# Fitting a nanobody to a hydrophobic patch on PemK

This site on the bacterial growth inhibitor PemK mixes oily side chains with charged ones. A binder has to cover the hydrophobic surface while leaving the nearby charges either in water or with a partner.

Here a series of nanobody variants is ranked, each against the parent sequence, meaning the best design so far. All structures and outcomes come from computation, with nothing measured at the bench.

Target sequence: MVKPVAGEIVVIPFPRTDSGKRRPALVIADLPGEDLILCQITSRAHSDAFSVPLTSSDFERGQLPQPGFIRPQRLFSVEQHVILHSVGKVTTEKFDEVFKRVRELFVD

Starting nanobody: QLQLVESGGGLVQAGGSMRLSCAASGTRYPAYMGWHRQAPGKQRELVAKIVLYAPEADDSVKGRFTISRDNTKNTVYLQMNSLKVEDTAVYYCAAVSISDVKKRYWGQGTQVTVSS

Modelled complex:
Amino acid sequence: MVKPVAGEIVVIPFPRTDSGKRRPALVIADLPGEDLILCQITSRAHSDAFSVPLTSSDFERGQLPQPGFIRPQRLFSVEQHVILHSVGKVTTEKFDEVFKRVRELFVD
Amino acid sequence: QLQLVESGGGLVQAGGSMRLSCAASGTRYPAYMGWHRQAPGKQRELVAKIVLYAPEADDSVKGRFTISRDNTKNTVYLQMNSLKVEDTAVYYCAAVSISDVKKRYWGQGTQVTVSS
Repeated sequence: MVKPVAGEIVVIPFPRTDSGKRRPALVIADLPGEDLILCQITSRAHSDAFSVPLTSSDFERGQLPQPGFIRPQRLFSVEQHVILHSVGKVTTEKFDEVFKRVRELFVD
Repeated sequence: QLQLVESGGGLVQAGGSMRLSCAASGTRYPAYMGWHRQAPGKQRELVAKIVLYAPEADDSVKGRFTISRDNTKNTVYLQMNSLKVEDTAVYYCAAVSISDVKKRYWGQGTQVTVSS
């Protein structure tokens, strides 16, 4: 499959269950080779300073079944073959908001 | 665990150039790599950082210092041009893994001495 790019929302298997549970994630960076850096998307609101709301107006193309929250503080890497499929891409404005929060994780 | 090996420091005349290197091992792609410096009697200060693909240099060195990264070697570089005596310091490499963004790893430092 074509390697997803930054700003795409992809579906991955949830690693903590054997039931085959699936979760959306935002592609933060495409790295050399097969590697991607993703951040978690959840349907549950969190009382942290970093989570970013994701609504239907934030999609350049595609959609999710319900609104959610992007969690820039929950970064992880996967190889491309782990990704089940893409469900859309966020607007440049939403991606920039999220990336700003990612950068803020690494301030002094 | 993340280990950092710095190289490239030494003595250089004012107006000269120098390139520092920092090789990271123990993770494939640190989310953050950066350079700090500490002059005698001063606090350690950020010089330049790169978060994933996005470089940023501190205003005090902007236009003279450039940070870059080679992900195939997992190495970060600091190109220092137009060096001034005020740039004399111990330069430290720092990195953060994506698995624990609150844990910052440091190298042992490399001395840069700029003579007039």

Numbering runs sequentially along each chain, without an antibody numbering scheme.

## Step 1: Y32F

In the binder's CDR1 loop, Y32 rests against target F106. What happens when it loses its hydroxyl?

Result: The modelled interaction gets weaker. F32 touches target V102 and F106, while binder Y53 loses target A29. These small changes do not clearly explain the drop.

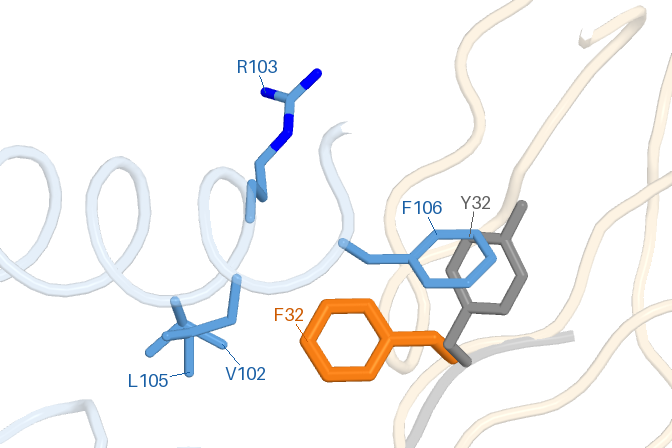
Y32F beside target V102 and F106, with the old side chain gray, the new one orange and target residues blue. These views use one predicted model apiece and draw its polar contacts as dashes; the text counts only contacts that most of the models share.

## Step 2: L52S/Y53I

In CDR2, L52 touches target F99, and Y53 touches target A29 and F99. How do serine and isoleucine fare here?

Result: Predicted binding is greatly reduced, and no reliable bound structure emerges. Lost hydrophobic cover over target F99 is a plausible cause, though the substitutions cannot be judged separately.

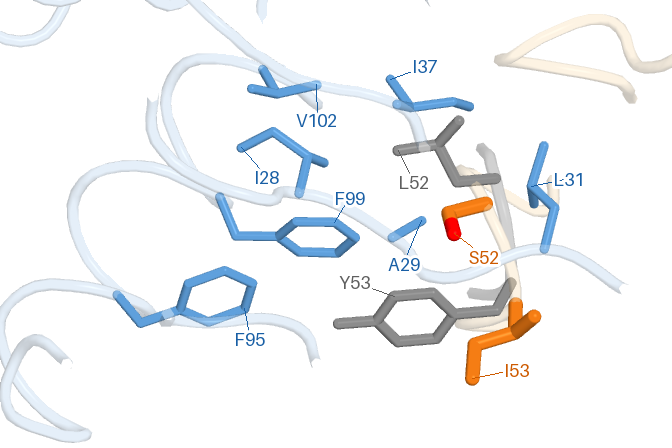
L52S/Y53I with target I28, A29 and F99.

## Step 3: A31V

A31 in CDR1 meets target F106 with just a methyl side chain. What does a branched one do?

Result: The substitution is predicted to boost binding and joins the parent sequence. V31 keeps the contact, and binder I98 now reaches target I37. Valine probably fills the space more snugly.

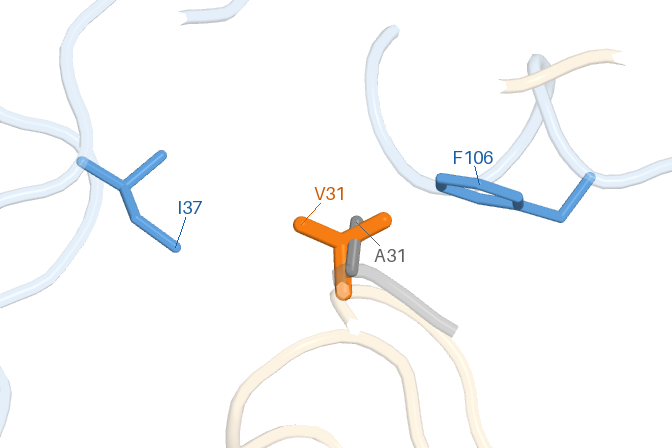
A31V with target I37 and F106.

## Step 4: Y32R

CDR1's Y32 lies against target F106 and now also hydrogen-bonds to target D108. What if it becomes positively charged?

Result: The modelled interaction gets much weaker. R32 forms a salt bridge with target D108 and hydrogen-bonds to the V107 backbone, but binder R28 and Y29 both lose target D35. The new pairing may come at the expense of the loop's overall fit.

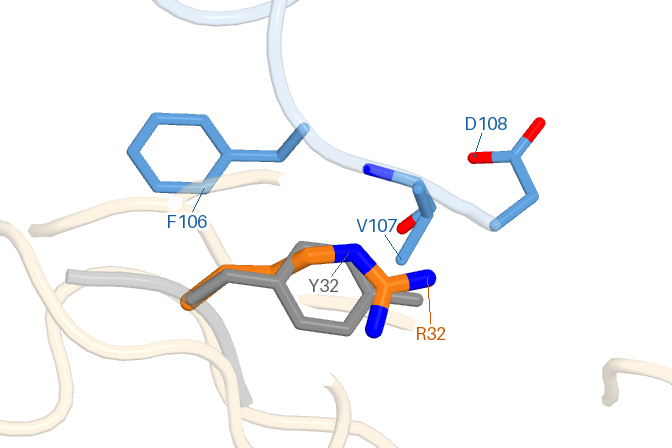
Y32R with target F106, V107 and D108.

## Step 5: V31F

V31 in CDR1 sits against target F106. How does an aromatic ring compare?

Result: The change is predicted to be severely damaging, and the complex cannot be modelled with confidence. The ring is probably too large for this space.

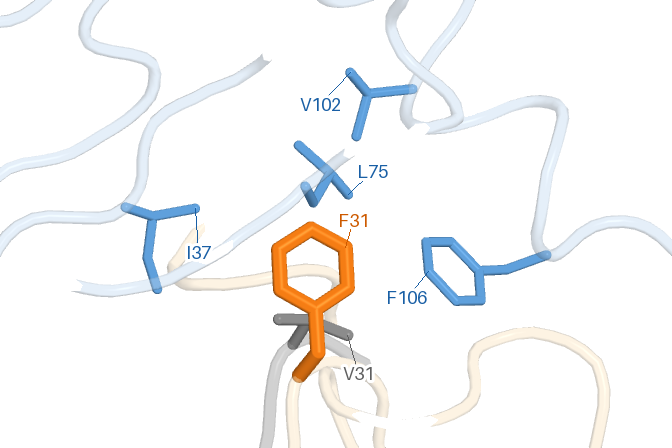
V31F with target I37, L75, V102 and F106.

## Step 6: V31A/A54R

CDR1's V31 touches target F106, while CDR2's A54 touches target F99 and R103. What follows from shrinking one and lengthening the other?

Result: Predicted binding falls sharply. A31 retains target F106, R54 keeps only target F99, and neighbouring CDR2 contacts rearrange. Undoing step 3 likely costs something, and arginine may also be repelled by target R103.

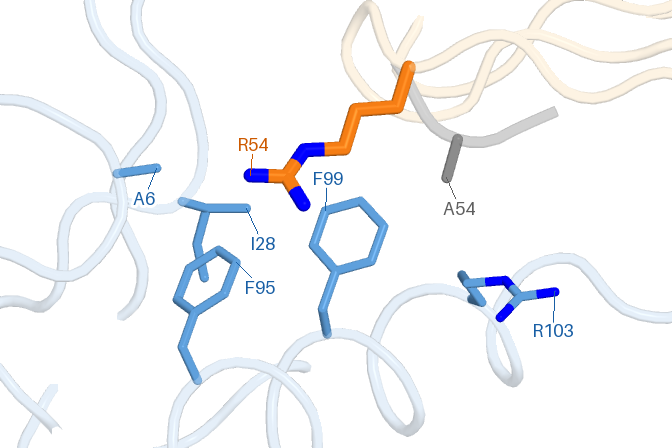
A54R with target F99 and R103.

## Step 7: Y29L

Y29 in CDR1 spans target L31, P32 and D35. Can leucine do the same job?

Result: Leucine is predicted to diminish binding. It makes no lasting target contact, and binder I98 loses target I37. It seems to lack the ring's reach.

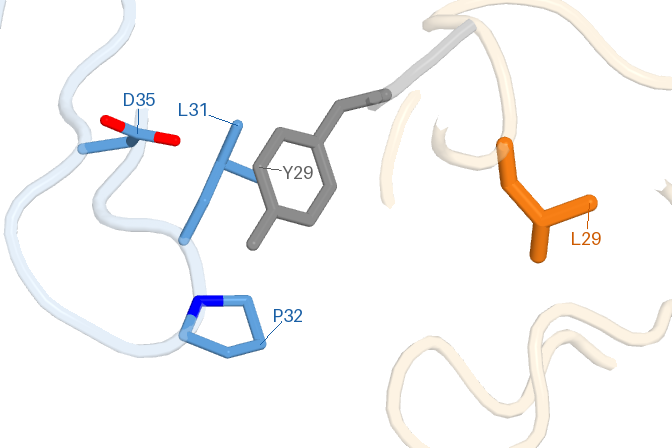
Y29L with target L31, P32 and D35.

## Step 8: R28Y/R104V

R28 in CDR1 forms a salt bridge with target D35. R104 in CDR3 forms another with target D108 and hydrogen-bonds to the V107 backbone. What if both become neutral?

Result: Predicted binding is reduced by a wide margin, with no dependable binding geometry. Neither replacement can form a salt bridge, which may explain the loss, but their separate effects are unknown.

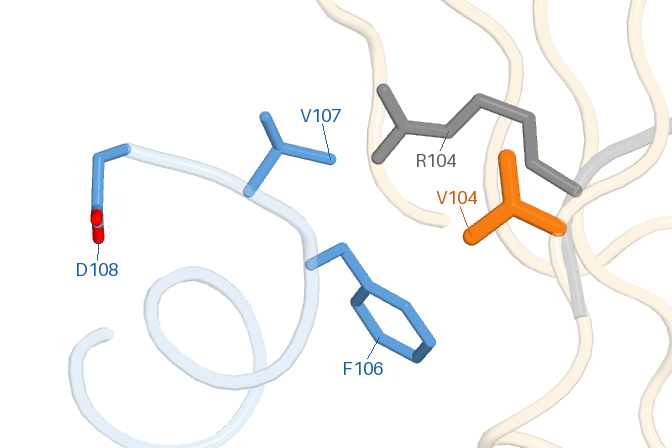
R104V with target F106, V107 and D108.

## Step 9: V101L

V101 in CDR3 contacts target F106. What difference does one more carbon make?

Result: The modelled interaction gets stronger, and V101L is carried forward. L101 still meets target F106, although binder E56 loses its salt bridge to target R103. The longer side chain may fit the ring better, but the contacts alone do not show why.

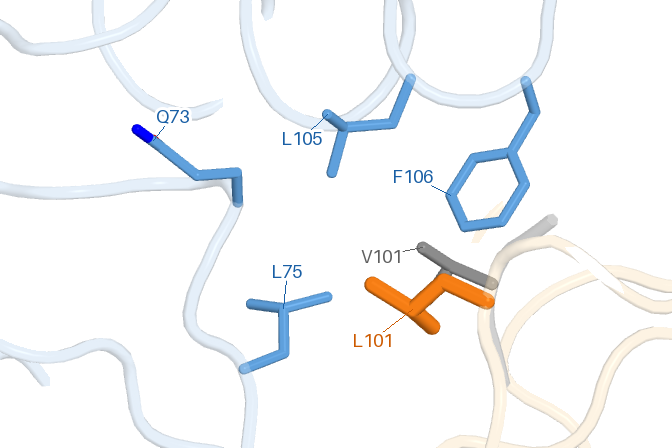
V101L with target L75, L105 and F106.

## Step 10: R28G/I98V

CDR1's R28 pairs with target D35, and CDR3's I98 touches target I37, L75 and F76. How does the interface respond when both are trimmed?

Result: The pair is predicted to be advantageous, and both enter the parent sequence. G28 has no stable contact, V98 keeps target L75 and F76, and binder E56 regains target R103. The loops may settle more comfortably, though neither substitution can be credited alone.

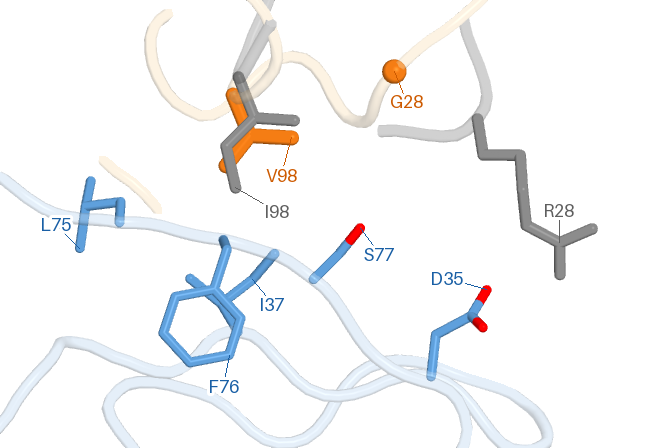
R28G/I98V with target D35, I37, L75 and F76.

## Step 11: L101F/R104F

In CDR3, L101 now touches target L75 and F106, while R104 bonds to target D108 and the V107 backbone. What do two phenylalanines bring?

Result: Together they are predicted to diminish binding greatly. F101 moves to target Q73 and L105. F104 lies along target F106 to D108 without polar bonds, and binder Y32 and H36 lose their hydrogen bonds to target D108. Depriving that carboxylate of partners is probably costly.

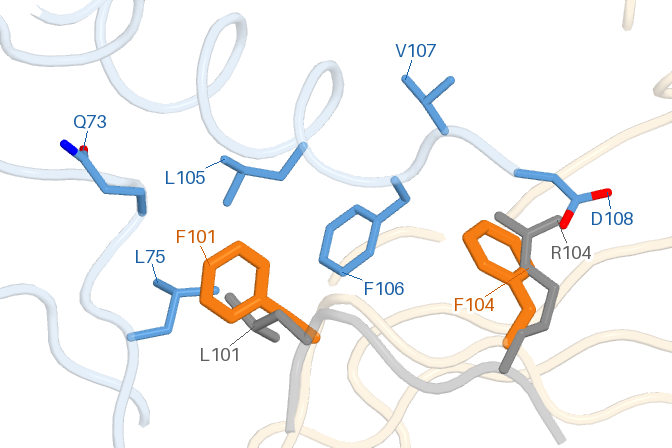
L101F/R104F with target Q73, L105, F106 and D108.

## Step 12: L101Y

CDR3's L101 bridges target L75 and F106. How does tyrosine behave there, with nothing else changed?

Result: Predicted binding is reduced. Y101 touches target Q73, L105 and F106 but leaves L75, and binder K49 loses its hydrogen bond to the target F106 backbone. A rigid ring may fit less well than an aliphatic chain.

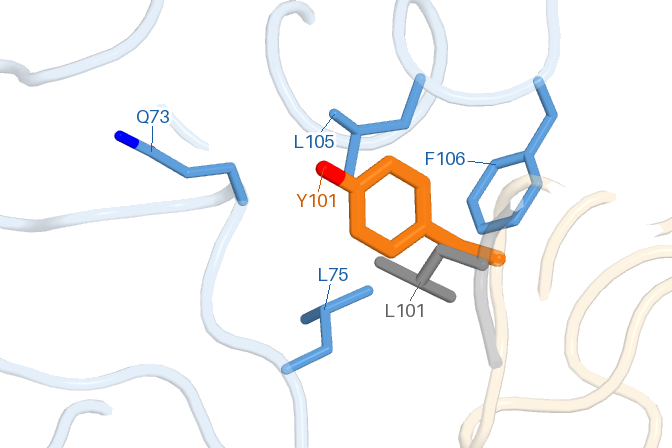
L101Y with target Q73, L75, L105 and F106.

## Step 13: V31W

In CDR1, V31 contacts only target F106. What happens with tryptophan?

Result: The modelled interaction becomes far weaker. W31 reaches target L31, I37, L75, V102 and F106, but the nanobody shifts, and its Y32 loses the hydrogen bond to target D108. The bulk appears to push the binder out of position.

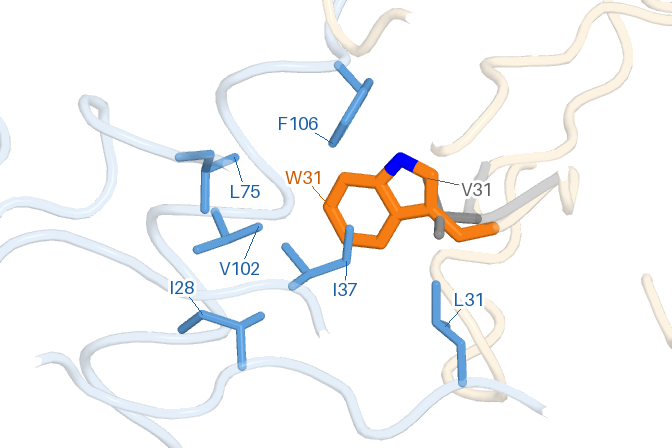
V31W with target I37, L75 and F106, the old binder laid onto the new pose.

## Step 14: Y29D/L52I

CDR1's Y29 now covers target L31 and I37, and CDR2's L52 covers target I28, A29 and F99. What do an acid and a leucine isomer do in their places?

Result: The combination is predicted to be highly damaging. The binder repositions, putting D29 against target F106 and I52 against target L75, and its framework loses target P32. A charge facing hydrophobic surface could be responsible, as could the altered branching.

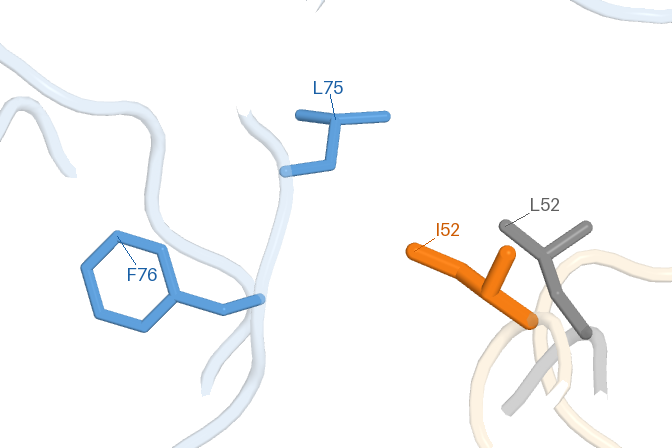
L52I with target L75 and F76, the old binder laid onto the new pose.

## Step 15: A57Y

A57 in CDR2 makes no consistent target contact. Does a large side chain change that?

Result: Predicted binding is essentially unchanged, and the parent sequence keeps alanine. Y57 finds no partner either, presumably because it lies too far from the target.

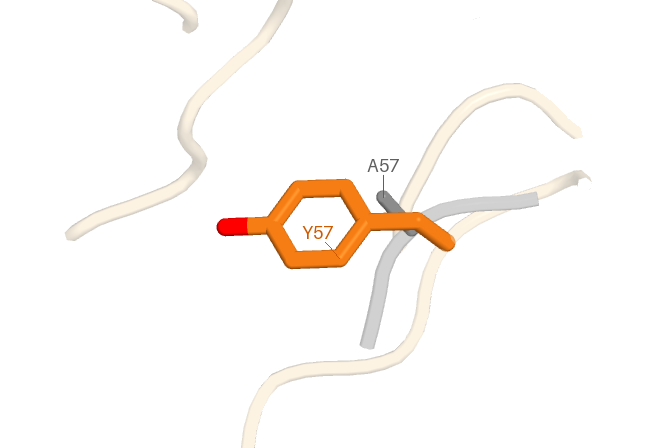
A57Y, with no target residue close enough to draw.

## Step 16: V51W

V51 in CDR2 nestles against target R103 and F106. How is tryptophan received here?

Result: Predicted binding drops steeply. W51 adds target F99 and V102, but binder H36 and L46 lose target D108, and binder K49 loses its backbone hydrogen bond to target F106. The ring may wedge that region apart.

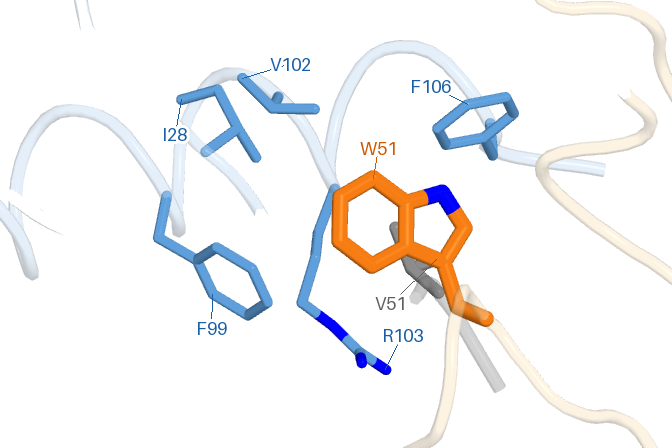
V51W with target F99, V102, R103 and F106.

## Step 17: Y29V

Y29 in CDR1 lies across target L31 and I37. What about a compact hydrophobic residue?

Result: The modelled interaction weakens. V29 only grazes target L31, I37 and S77, and polar bonds to target R103 and D108 are lost elsewhere. Like leucine, valine seems too short.

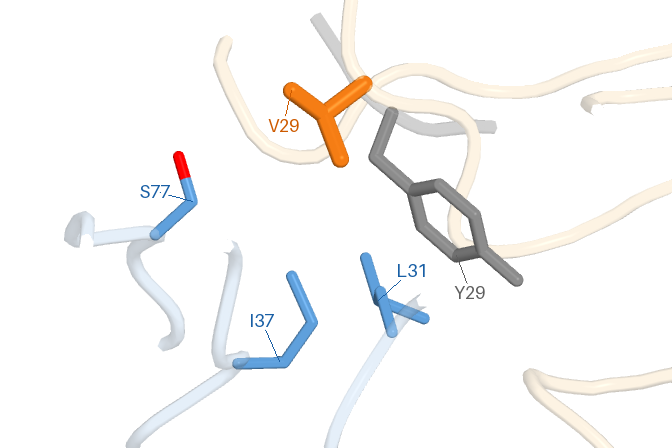
Y29V with target L31, I37 and S77.

## Step 18: A54S

CDR2's A54 touches target F99. Does adding a hydroxyl matter?

Result: Serine is predicted to be tolerated, with no clear gain, so alanine stays. S54 keeps the same contact, probably because it is similarly small.

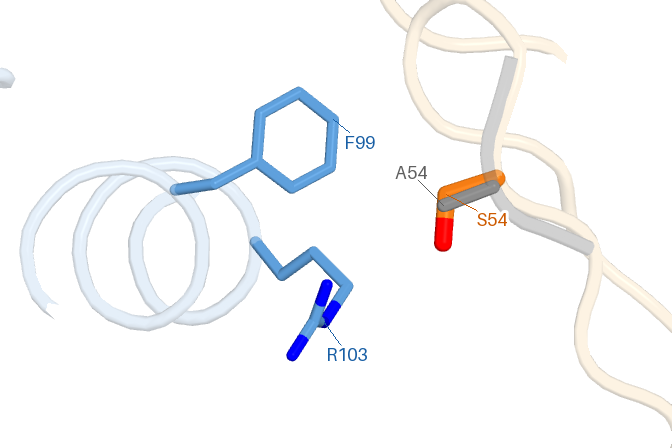
A54S with target F99 and R103.

## Step 19: L101M

L101 in CDR3 rests on target L75 and F106. How does unbranched methionine compare?

Result: Predicted binding stays about the same, and the parent sequence retains leucine. M101 touches both residues, suggesting that a flexible chain of similar size serves equally well.

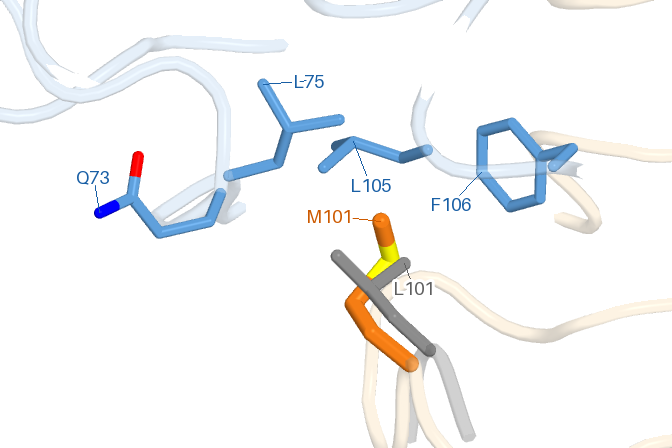
L101M with target L75 and F106.

## The final design: R28G/A31V/I98V/V101L

The best variant is the one from step 10. Its predicted binding is greatly improved over the start, and its interface is modelled with confidence.

Final nanobody: QLQLVESGGGLVQAGGSMRLSCAASGTGYPVYMGWHRQAPGKQRELVAKIVLYAPEADDSVKGRFTISRDNTKNTVYLQMNSLKVEDTAVYYCAAVSVSDLKKRYWGQGTQVTVSS

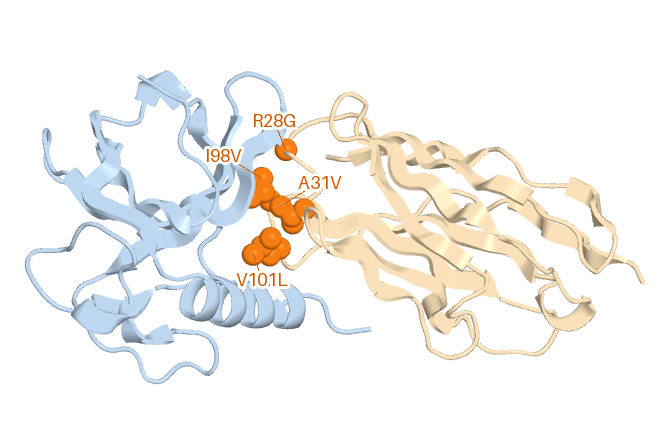
The final complex, with PemK pale blue, the nanobody pale orange and side chains that differ from the start as orange spheres.

## What PemK wants from a binder

The predictions favor a close hydrophobic fit around target F106, supplied by binder V31, Y32, V51, V96 and L101. Position 31 prefers valine to alanine, and position 101 suits leucine or methionine. Aromatic replacements at 31, 51 and 101 rank lower even when they touch more of the target.

Beside this core, the favored binder keeps tyrosine at 29 to reach target L31 and I37, with leucine at 52 and a small residue at 54 against target F99. Binder V98 covers target L75 and F76, though its benefit is seen only together with G28.

At the polar edge, the models favor surrounding target D108 with hydrogen bonds from binder Y32 and H36 and positive charges from binder K49 and R104. The salt bridge to target D35 appears dispensable. The changes to avoid are those predicted to crowd the core, uncover the hydrophobic surface or take polar partners away from target D108.